Biochemist: A phenylalanine with several binder side chains gathered around it marks this site on transcription elongation factor GreA from Candidatus Falkowbacteria.

The target sequence is: MSDHIILTEEGKVKLEKELEQIKKVRLPAVIEKIEQAKEMGDLSENAEYHDAKDEQGLMMARASEIEGCLKIAIISEPNTSTDEVGMGSCFIAEDATGNRKEYTVVGFNEADPAVGRISNESPIGQAFMNKKPGETVEFEAPRGTIVFKIIEIK

The starting minibinder is: MISLEILDEIYIFFLMFFNDESLYKEFEKKIKELSKSKIKDFSAFEKKIDKFFERFIRKLEKSSRRPVYERYFKKFRRFIRRLRRRR

Structure prediction before any mutation:
């Protein structure tokens, strides 16, 4: 029972669409890019070849993950409140230097910190859960304490 | 040379993905070890991080979440390489 993944119905539909797009569109396209890069000579210094290979690997791993997640998914309703951070909440947080970024709490398999998607199961995601605008979270890092302040919940 | 600011970015990025307590505690120790070393080459840093992740993945061999962790490690490596390009 320990390996269930929580999804909203909308999240499930999005994963199913993503899986189909990967299999039918994106993988064939990146495979073509790889074949074209092979025709250009020395592959060891070909940045386009290496980027395409990285993309292929990410897509294959993503497809396998989606299939696994759909097998063990439990459907949950998203949090629509702006009073506190919850599953699916979109909020703005400010770091100690004043930089503000928009974050969204997502399921374990949907995380992508580069675009602000934080796993609800991660340490930072858990620290934000149930927090209200104006509240802060703190973490210890190599340079010292890192602080985030919640500015607004959309 | 890898600065403390870059190590903070790597640590925060890690803490937004992963949910296994033993994993992020072990990673915190690894990052602290690396902050004390005079590693001038990102390649050496990446190799140490790769060995850490390979060991963790072996512990997950029967977990249904292993494919997600493998994908996250690939994204993490890509993130580190992008930090290398900035410096």
């Amino acid at each position: 029972m320990s390996d269930h993944i929580i999804l909203t119905e909308e999240g499930k539909v999005k994963l199913e669409k993503e899986l189909e797009q990967i299999k039918k569109v994106r993988l064939p396209a990146v495979i073509e890019k790889i074949e074209q890069a092979k025709e250009m000579g020395d592959l060891s210094e070909n940045a386009e070849y290496h980027d395409a290979k990285d993309e292929q690997g990410l897509m294959m791993a993503r497809a396998s993950e989606i299939e696994g997640c759909l097998k063990i998914a439990i459907i949950s309703e998203p949090n629509t409140s702006t009073d506190e951070v919850g599953m699916g909440s979109c909020f703005i947080a400010e770091d100690a230097t004043g930089n503000r970024k928009e974050y969204t709490v997502v399921g374990f398999n949907e995380a992508d910190p580069a675009v602000g998607r934080i796993s609800n199961e991660s340490p930072i995601g858990q620290a934000f859960m149930n927090k209200k605008p104006g509240e802060t979270v703190e973490f210890e890092a190599p340079r010292g304490t890192i602080v985030f302040k919640i500015i607004e919940i959309k | 040379m890898i600065s403390l600011e870059i190590l903070d970015e790597i640590y925060i990025f890690f803490l937004m993905f992963f949910n296994d307590e033993s994993l992020y505690k072990e990673f915190e120790k690894k990052i602290k070890e690396l902050s004390k070393s005079k590693i001038k080459d990102f390649s050496a840093f990446e190799k140490k991080i790769d060995k850490f992740f390979e060991r963790f993945i072996r512990k997950l061999e029967k977990s249904s979440r292993r494919p997600v962790y493998e994908r996250y490690f690939k994204k993490f490596r890509r993130f580190i390489r992008r930090l290398r390009r900035r410096r």

How do they meet?

Structural biologist: All the structures and binding effects here are computed, so however believable, they remain unmeasured. The binder's fourth helix lies against that phenylalanine, target Phe108. Its first helix runs from target Arg143 and Pro142 to a nonpolar patch around Ile124 and Pro113.

Biochemist: What happens with leucine in place of Phe13 and glutamate in place of Leu15, in the binder's first helix?

Structural biologist: The mutant underperforms in silico, so the starting design stays. Originally, Phe13 rests on target Pro113 and Ala114, and Leu15 on target Pro123 and Ile124. The mutant cannot be placed reliably. A charge in that greasy patch is probably costly, but the swaps aren't separated.

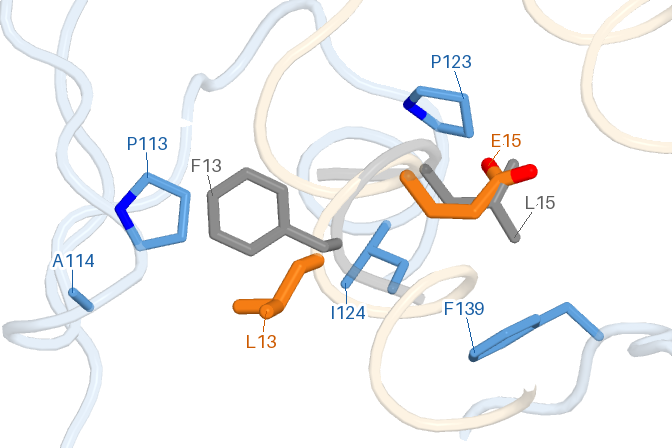
Leucine for Phe13 and glutamate for Leu15, with old side chains gray, new ones orange, and target residues including Pro113 and Ile124 blue. Only one of the repeated predictions is pictured each time, with dashes for its possible hydrogen bonds; the discussion ignores those that don't recur across predictions.

Biochemist: And leucine in place of Val68, in the fourth helix?

Structural biologist: The prediction is level, and valine stays. It already touches target Glu65, Phe108 and Asn109. The longer leucine also reaches target Cys69, without evident benefit.

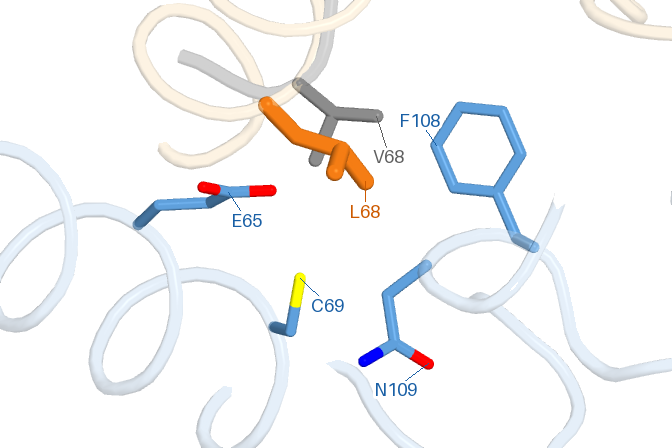
Leucine for Val68, with target Glu65, Cys69, Phe108 and Asn109.

Biochemist: What about glycine in place of Lys36, in the second helix, and glutamine in place of Tyr72, in the fourth?

Structural biologist: That is a predicted gain, and both swaps carry forward. Neither residue at position 36 has a lasting target contact. Glutamine keeps tyrosine's contact with target Phe108 and the hydrogen bond to its backbone, but lets go of target Asn109 and Ala111. A slimmer polar side chain may suit that backbone edge, though either swap could be responsible.

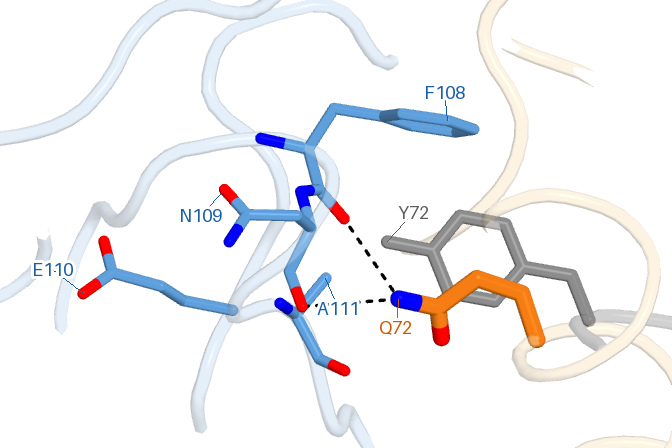
Glutamine for Tyr72, with target Phe108, Asn109 and Ala111.

Biochemist: How does leucine in place of Lys75 fare?

Structural biologist: It roughly matches the best design so far and isn't kept. This fourth-helix lysine only grazes target Ala111 and Asp112, while leucine meets target Leu58, perhaps trading one marginal contact for another.

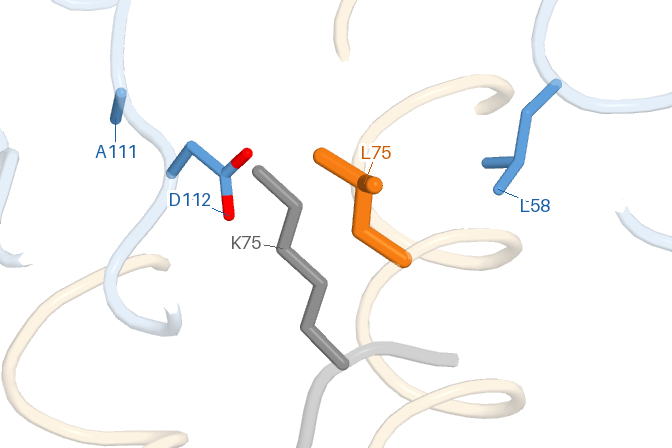
Leucine for Lys75, with target Leu58, Ala111 and Asp112.

Biochemist: And methionine in place of Arg65, in the same helix?

Structural biologist: There is no clear predicted change, so arginine remains. Methionine gives up the salt bridge to target Glu121, stays against Phe108 and reaches target Ile5 and Ile72. The nonpolar contact may offset the lost charge pair.

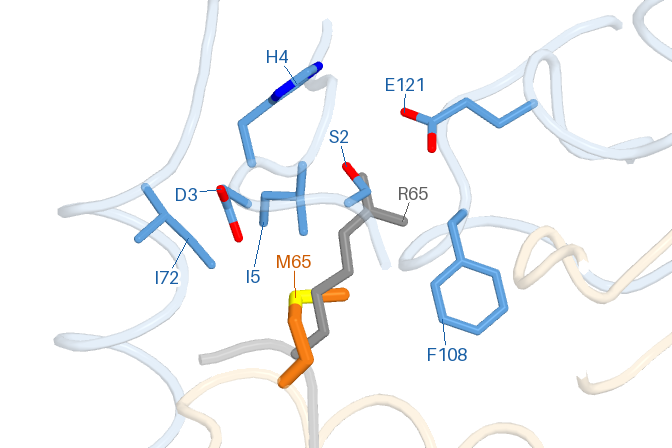
Methionine for Arg65, with target Ile5, Ile72, Phe108 and Glu121.

Biochemist: What about histidine in place of both Arg71 and Gln72?

Structural biologist: It is a draw in silico, and neither is adopted. At binder position 71, a hydrogen bond replaces the salt bridge to target Glu65, and the like-charge encounter with target Arg62 disappears, so the effects may cancel. Binder His72 preserves glutamine's hydrogen bond to the backbone of target Phe108.

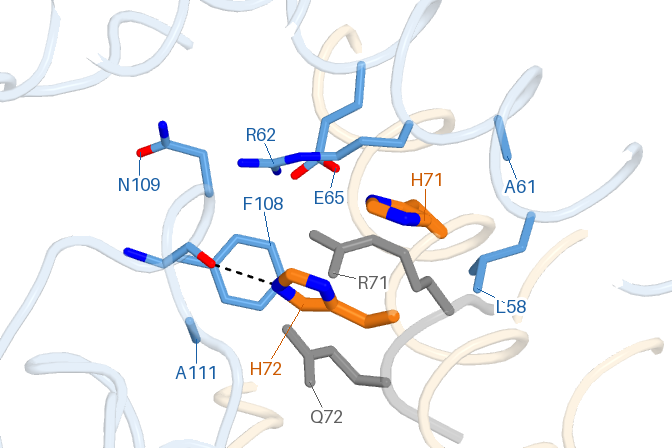
Histidines for Arg71 and Gln72, with target Arg62, Glu65 and Phe108.

Biochemist: And glycine in place of Asn19, in the loop after the first helix?

Structural biologist: This mutant outperforms the best design so far in silico and takes over. Asparagine touches target Phe108 and hydrogen-bonds to Glu121, whereas glycine merely brushes target Glu121 and Ser122. Losing contacts doesn't explain a gain. Glycine may let the loop turn more easily or relieve crowding.

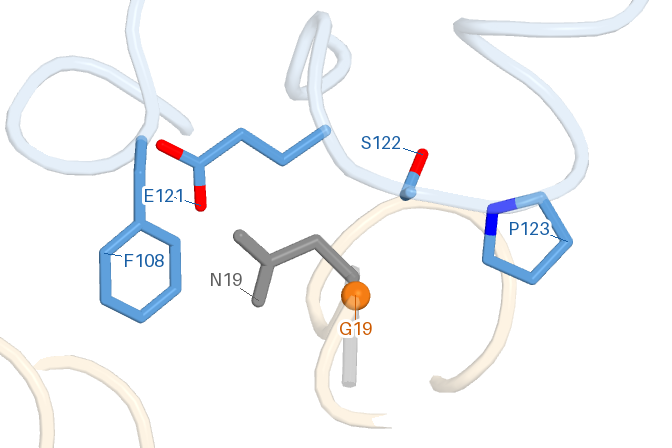
Glycine for Asn19, with target Phe108, Glu121 and Ser122.

Biochemist: What does threonine in place of Tyr11 do, in the first helix?

Structural biologist: It brings a predicted loss, so tyrosine stays. The ring covers target Ala141 and Pro142, while threonine reaches only the alanine. Aromatic rings sit well against proline, and that pairing is probably missed. Threonine also tends to be less comfortable in a helix.

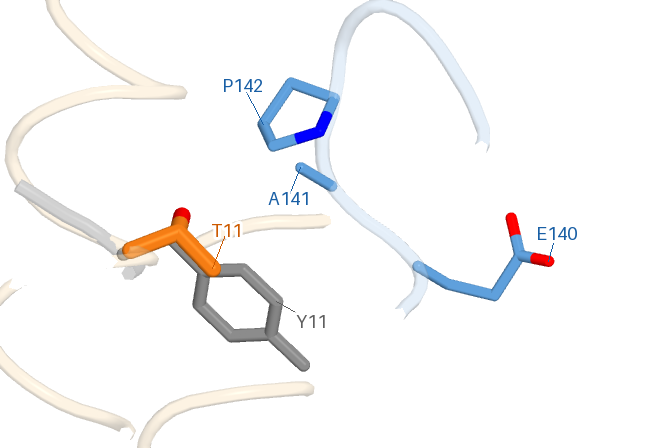
Threonine for Tyr11, with target Glu140, Ala141 and Pro142.

Biochemist: And tyrosine in place of Phe13, with arginine in place of Lys32?

Structural biologist: The pair underperforms in silico and is dropped. Tyrosine lies on target Pro113 and Ala114, as phenylalanine does. In the second helix, arginine skims target Glu140, where lysine has no stable partner. These small differences don't account for the loss.

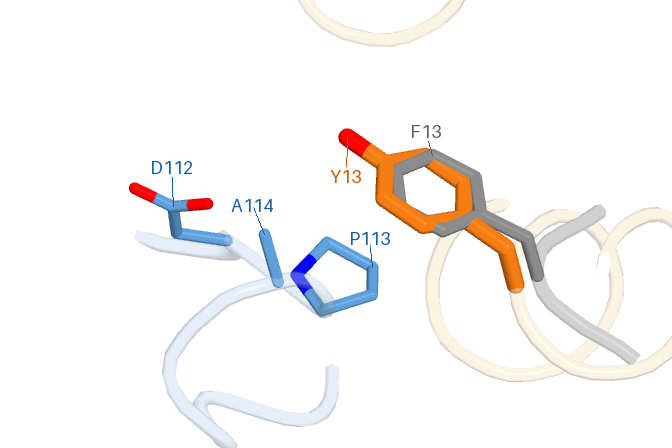
Tyrosine for Phe13, with target Asp112, Pro113 and Ala114.

Biochemist: What about alanine in place of Leu7 and histidine in place of Met16, both in the first helix?

Structural biologist: The predicted loss is large, and neither is kept. Alanine retains leucine's contact with target Pro142. Methionine nestles among target Tyr103, Pro113, Ile118 and Ile124, while its backbone hydrogen-bonds to target Ser119 and Ser122. Histidine keeps only Pro113 and Ile124, and binder Phe13 loses its contacts too. A rigid polar ring likely fits this pocket poorly, although the alanine may contribute.

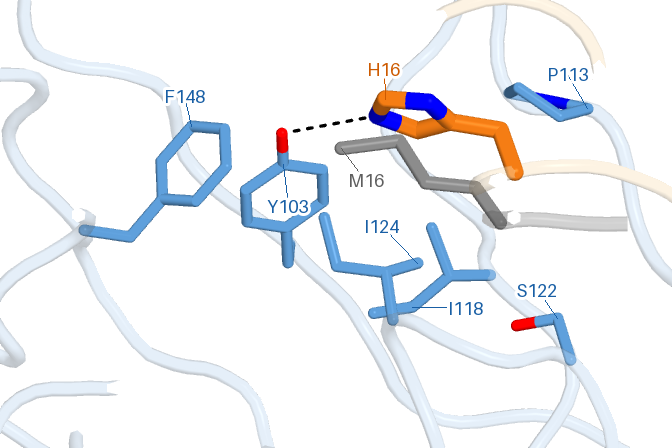
Histidine for Met16, with target Tyr103, Pro113, Ile118 and Ile124.

Biochemist: And tyrosine in place of Phe13, with alanine in place of Phe17, a helical turn along?

Structural biologist: Together they give a predicted gain and join the best design so far. Tyrosine holds the same target Pro113 and Ala114. Alanine keeps target Pro113 but withdraws from Ala111 and Asp112, while binder Gln72 now touches target Ala111 and hydrogen-bonds to the backbone of Asn109. Removing the ring may make room for that approach. Tyrosine appears in a losing pair as well, but neither swap is seen alone.

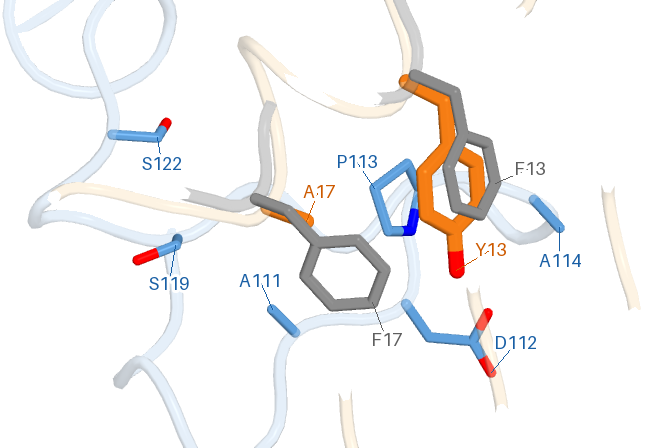
Tyrosine for Phe13 and alanine for Phe17, with target Ala111, Asp112, Pro113 and Ala114.

Biochemist: How about glutamine in place of Glu28 and leucine in place of Val68?

Structural biologist: The prediction hardly moves, and both are left behind. Position 28, in the second helix, has no persistent target partner either way. Leucine adds target Cys69 to valine's neighbours, now target Ile5, Phe108 and Asn109.

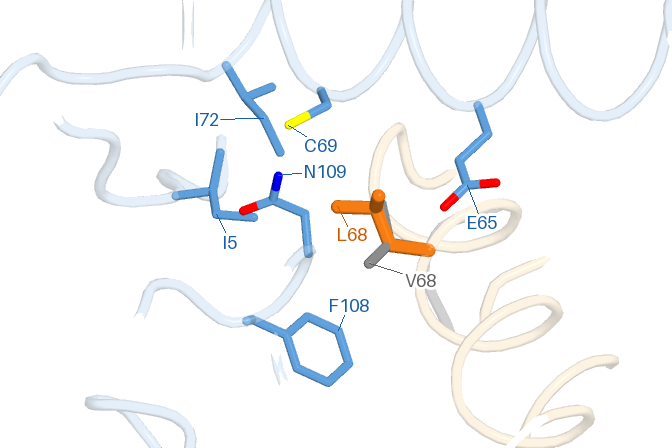
Leucine for Val68, with target Ile5, Cys69, Phe108 and Asn109.

Biochemist: And leucine in place of Val68 by itself, on this design?

Structural biologist: It ties in silico, so valine stays. Leucine again adds target Cys69, which suggests that valine already supplies what this nonpolar spot needs.

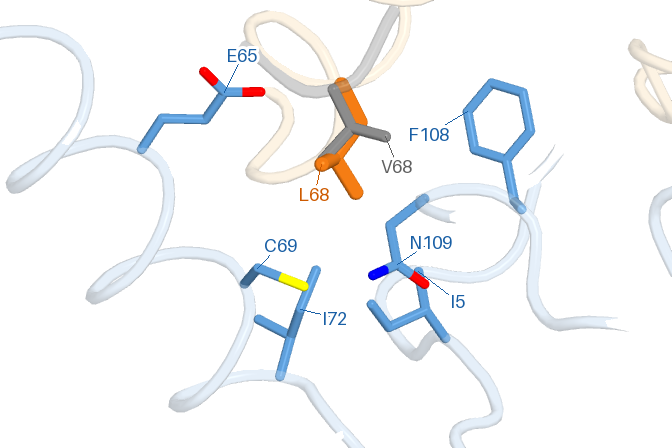
Leucine for Val68 alone, with target Ile5, Cys69 and Phe108.

Biochemist: What about glutamate in place of Lys38 and glycine in place of Pro67?

Structural biologist: Neither gain nor loss is predicted, and the design stays as it is. Loop position 38 makes no sustained target contact with either charge. In the fourth helix, proline leans on target Glu65 and glycine scarcely reaches it, so that contact looks dispensable.

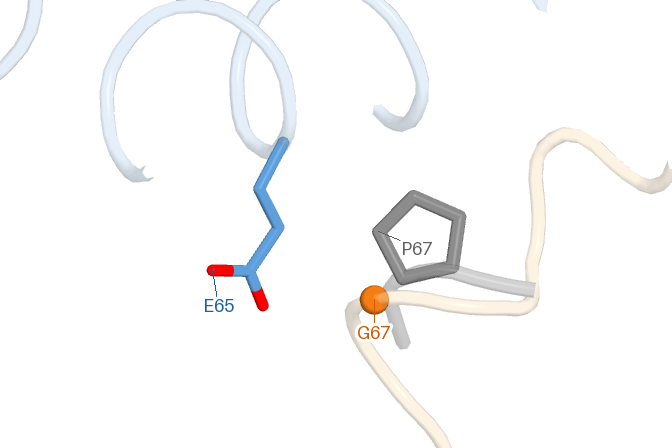
Glycine for Pro67, with target Glu65.

Biochemist: And serine in place of Arg65, with tryptophan in place of Tyr69?

Structural biologist: This mutant comes out about even in silico and isn't retained. Here arginine touches target Met1, hydrogen-bonds to the backbone of Ser2 and His4, and pairs with Glu121. Serine has only glancing contact with target Ser2 and Ile72. Tryptophan, like tyrosine, lies against target Phe108. Either arginine's network adds little or the larger ring compensates.

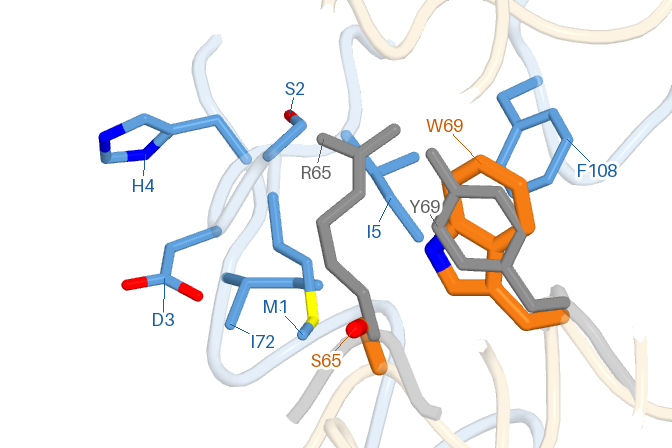
Serine for Arg65 and tryptophan for Tyr69, with target Met1, Ser2, His4 and Phe108.

Biochemist: What does alanine in place of Ser35 do, in the second helix?

Structural biologist: The predicted result is much the same, so serine remains. Alanine settles against target Pro142, which serine only just reaches. A methyl group suits that nonpolar ring, but apparently adds too little to matter.

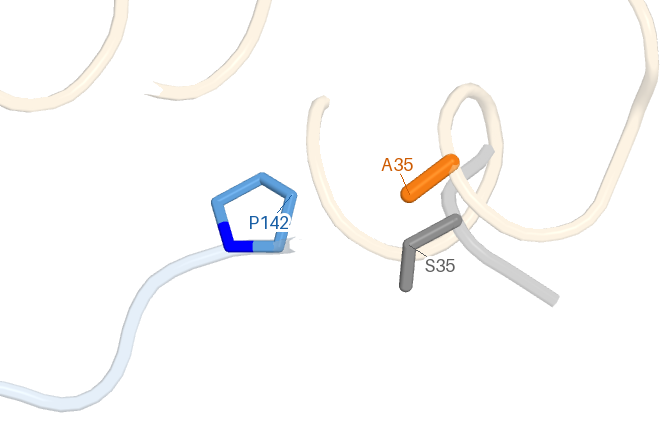
Alanine for Ser35, with target Pro142.

Biochemist: And arginine in place of Lys32, together with alanine in place of Ser35?

Structural biologist: The pair is neutral in silico and isn't taken up. Arginine brushes target Ala141, where lysine has no settled contact, and alanine here touches target Pro142 as lightly as serine does. Both positions seem peripheral.

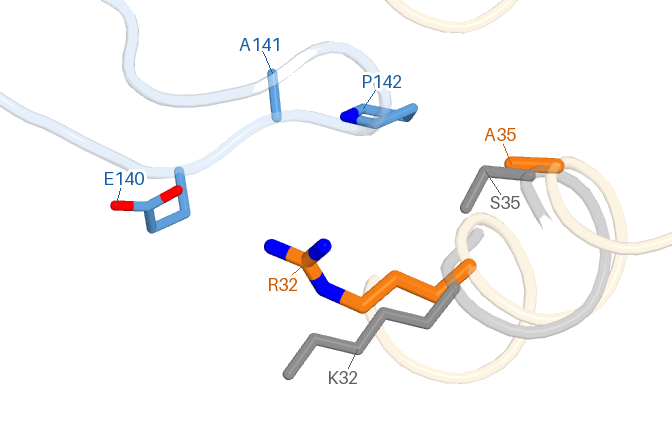
Arginine for Lys32 and alanine for Ser35, with target Glu140, Ala141 and Pro142.

Biochemist: Which design is best overall?

Structural biologist: The one carrying Tyr13, Ala17, Gly19, Gly36 and Gln72. It far outperforms the start in silico, and its interface is modelled with confidence.

Its sequence is: MISLEILDEIYIYFLMAFGDESLYKEFEKKIKELSGSKIKDFSAFEKKIDKFFERFIRKLEKSSRRPVYERQFKKFRRFIRRLRRRR

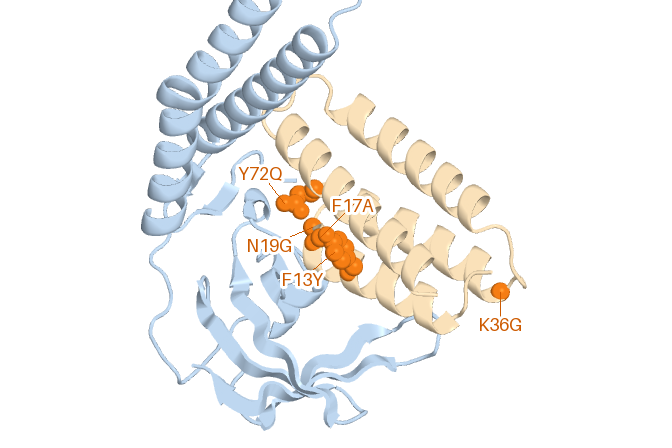
The final complex, with the target pale blue, the binder pale orange and side chains that differ from the start as orange spheres.

Biochemist: So what does this target want from a binder?

Structural biologist: The predictions favor a first helix with flexible, nonpolar Met16 in the pocket by target Tyr103 and Ile118, Leu15 against target Pro123 and Ile124, and aromatic rings at 11 and 13 on target Pro142 and Pro113. Binder Glu5 and Asp8 pair with target Arg143, though no swap tests them.

They also favor glycine at binder position 19 and, on the evidence of paired swaps, a small residue at 17 and a slim hydrogen-bonding one at 72, facing the target backbone from Phe108 to Ala111. Valine suffices at binder position 68, and 65, 67, 71 and 75 tolerate the replacements tried. The predictions argue against shrinking Tyr11 to threonine and, with less certainty about the individual swap, against a charge at 15 or a polar ring at 16.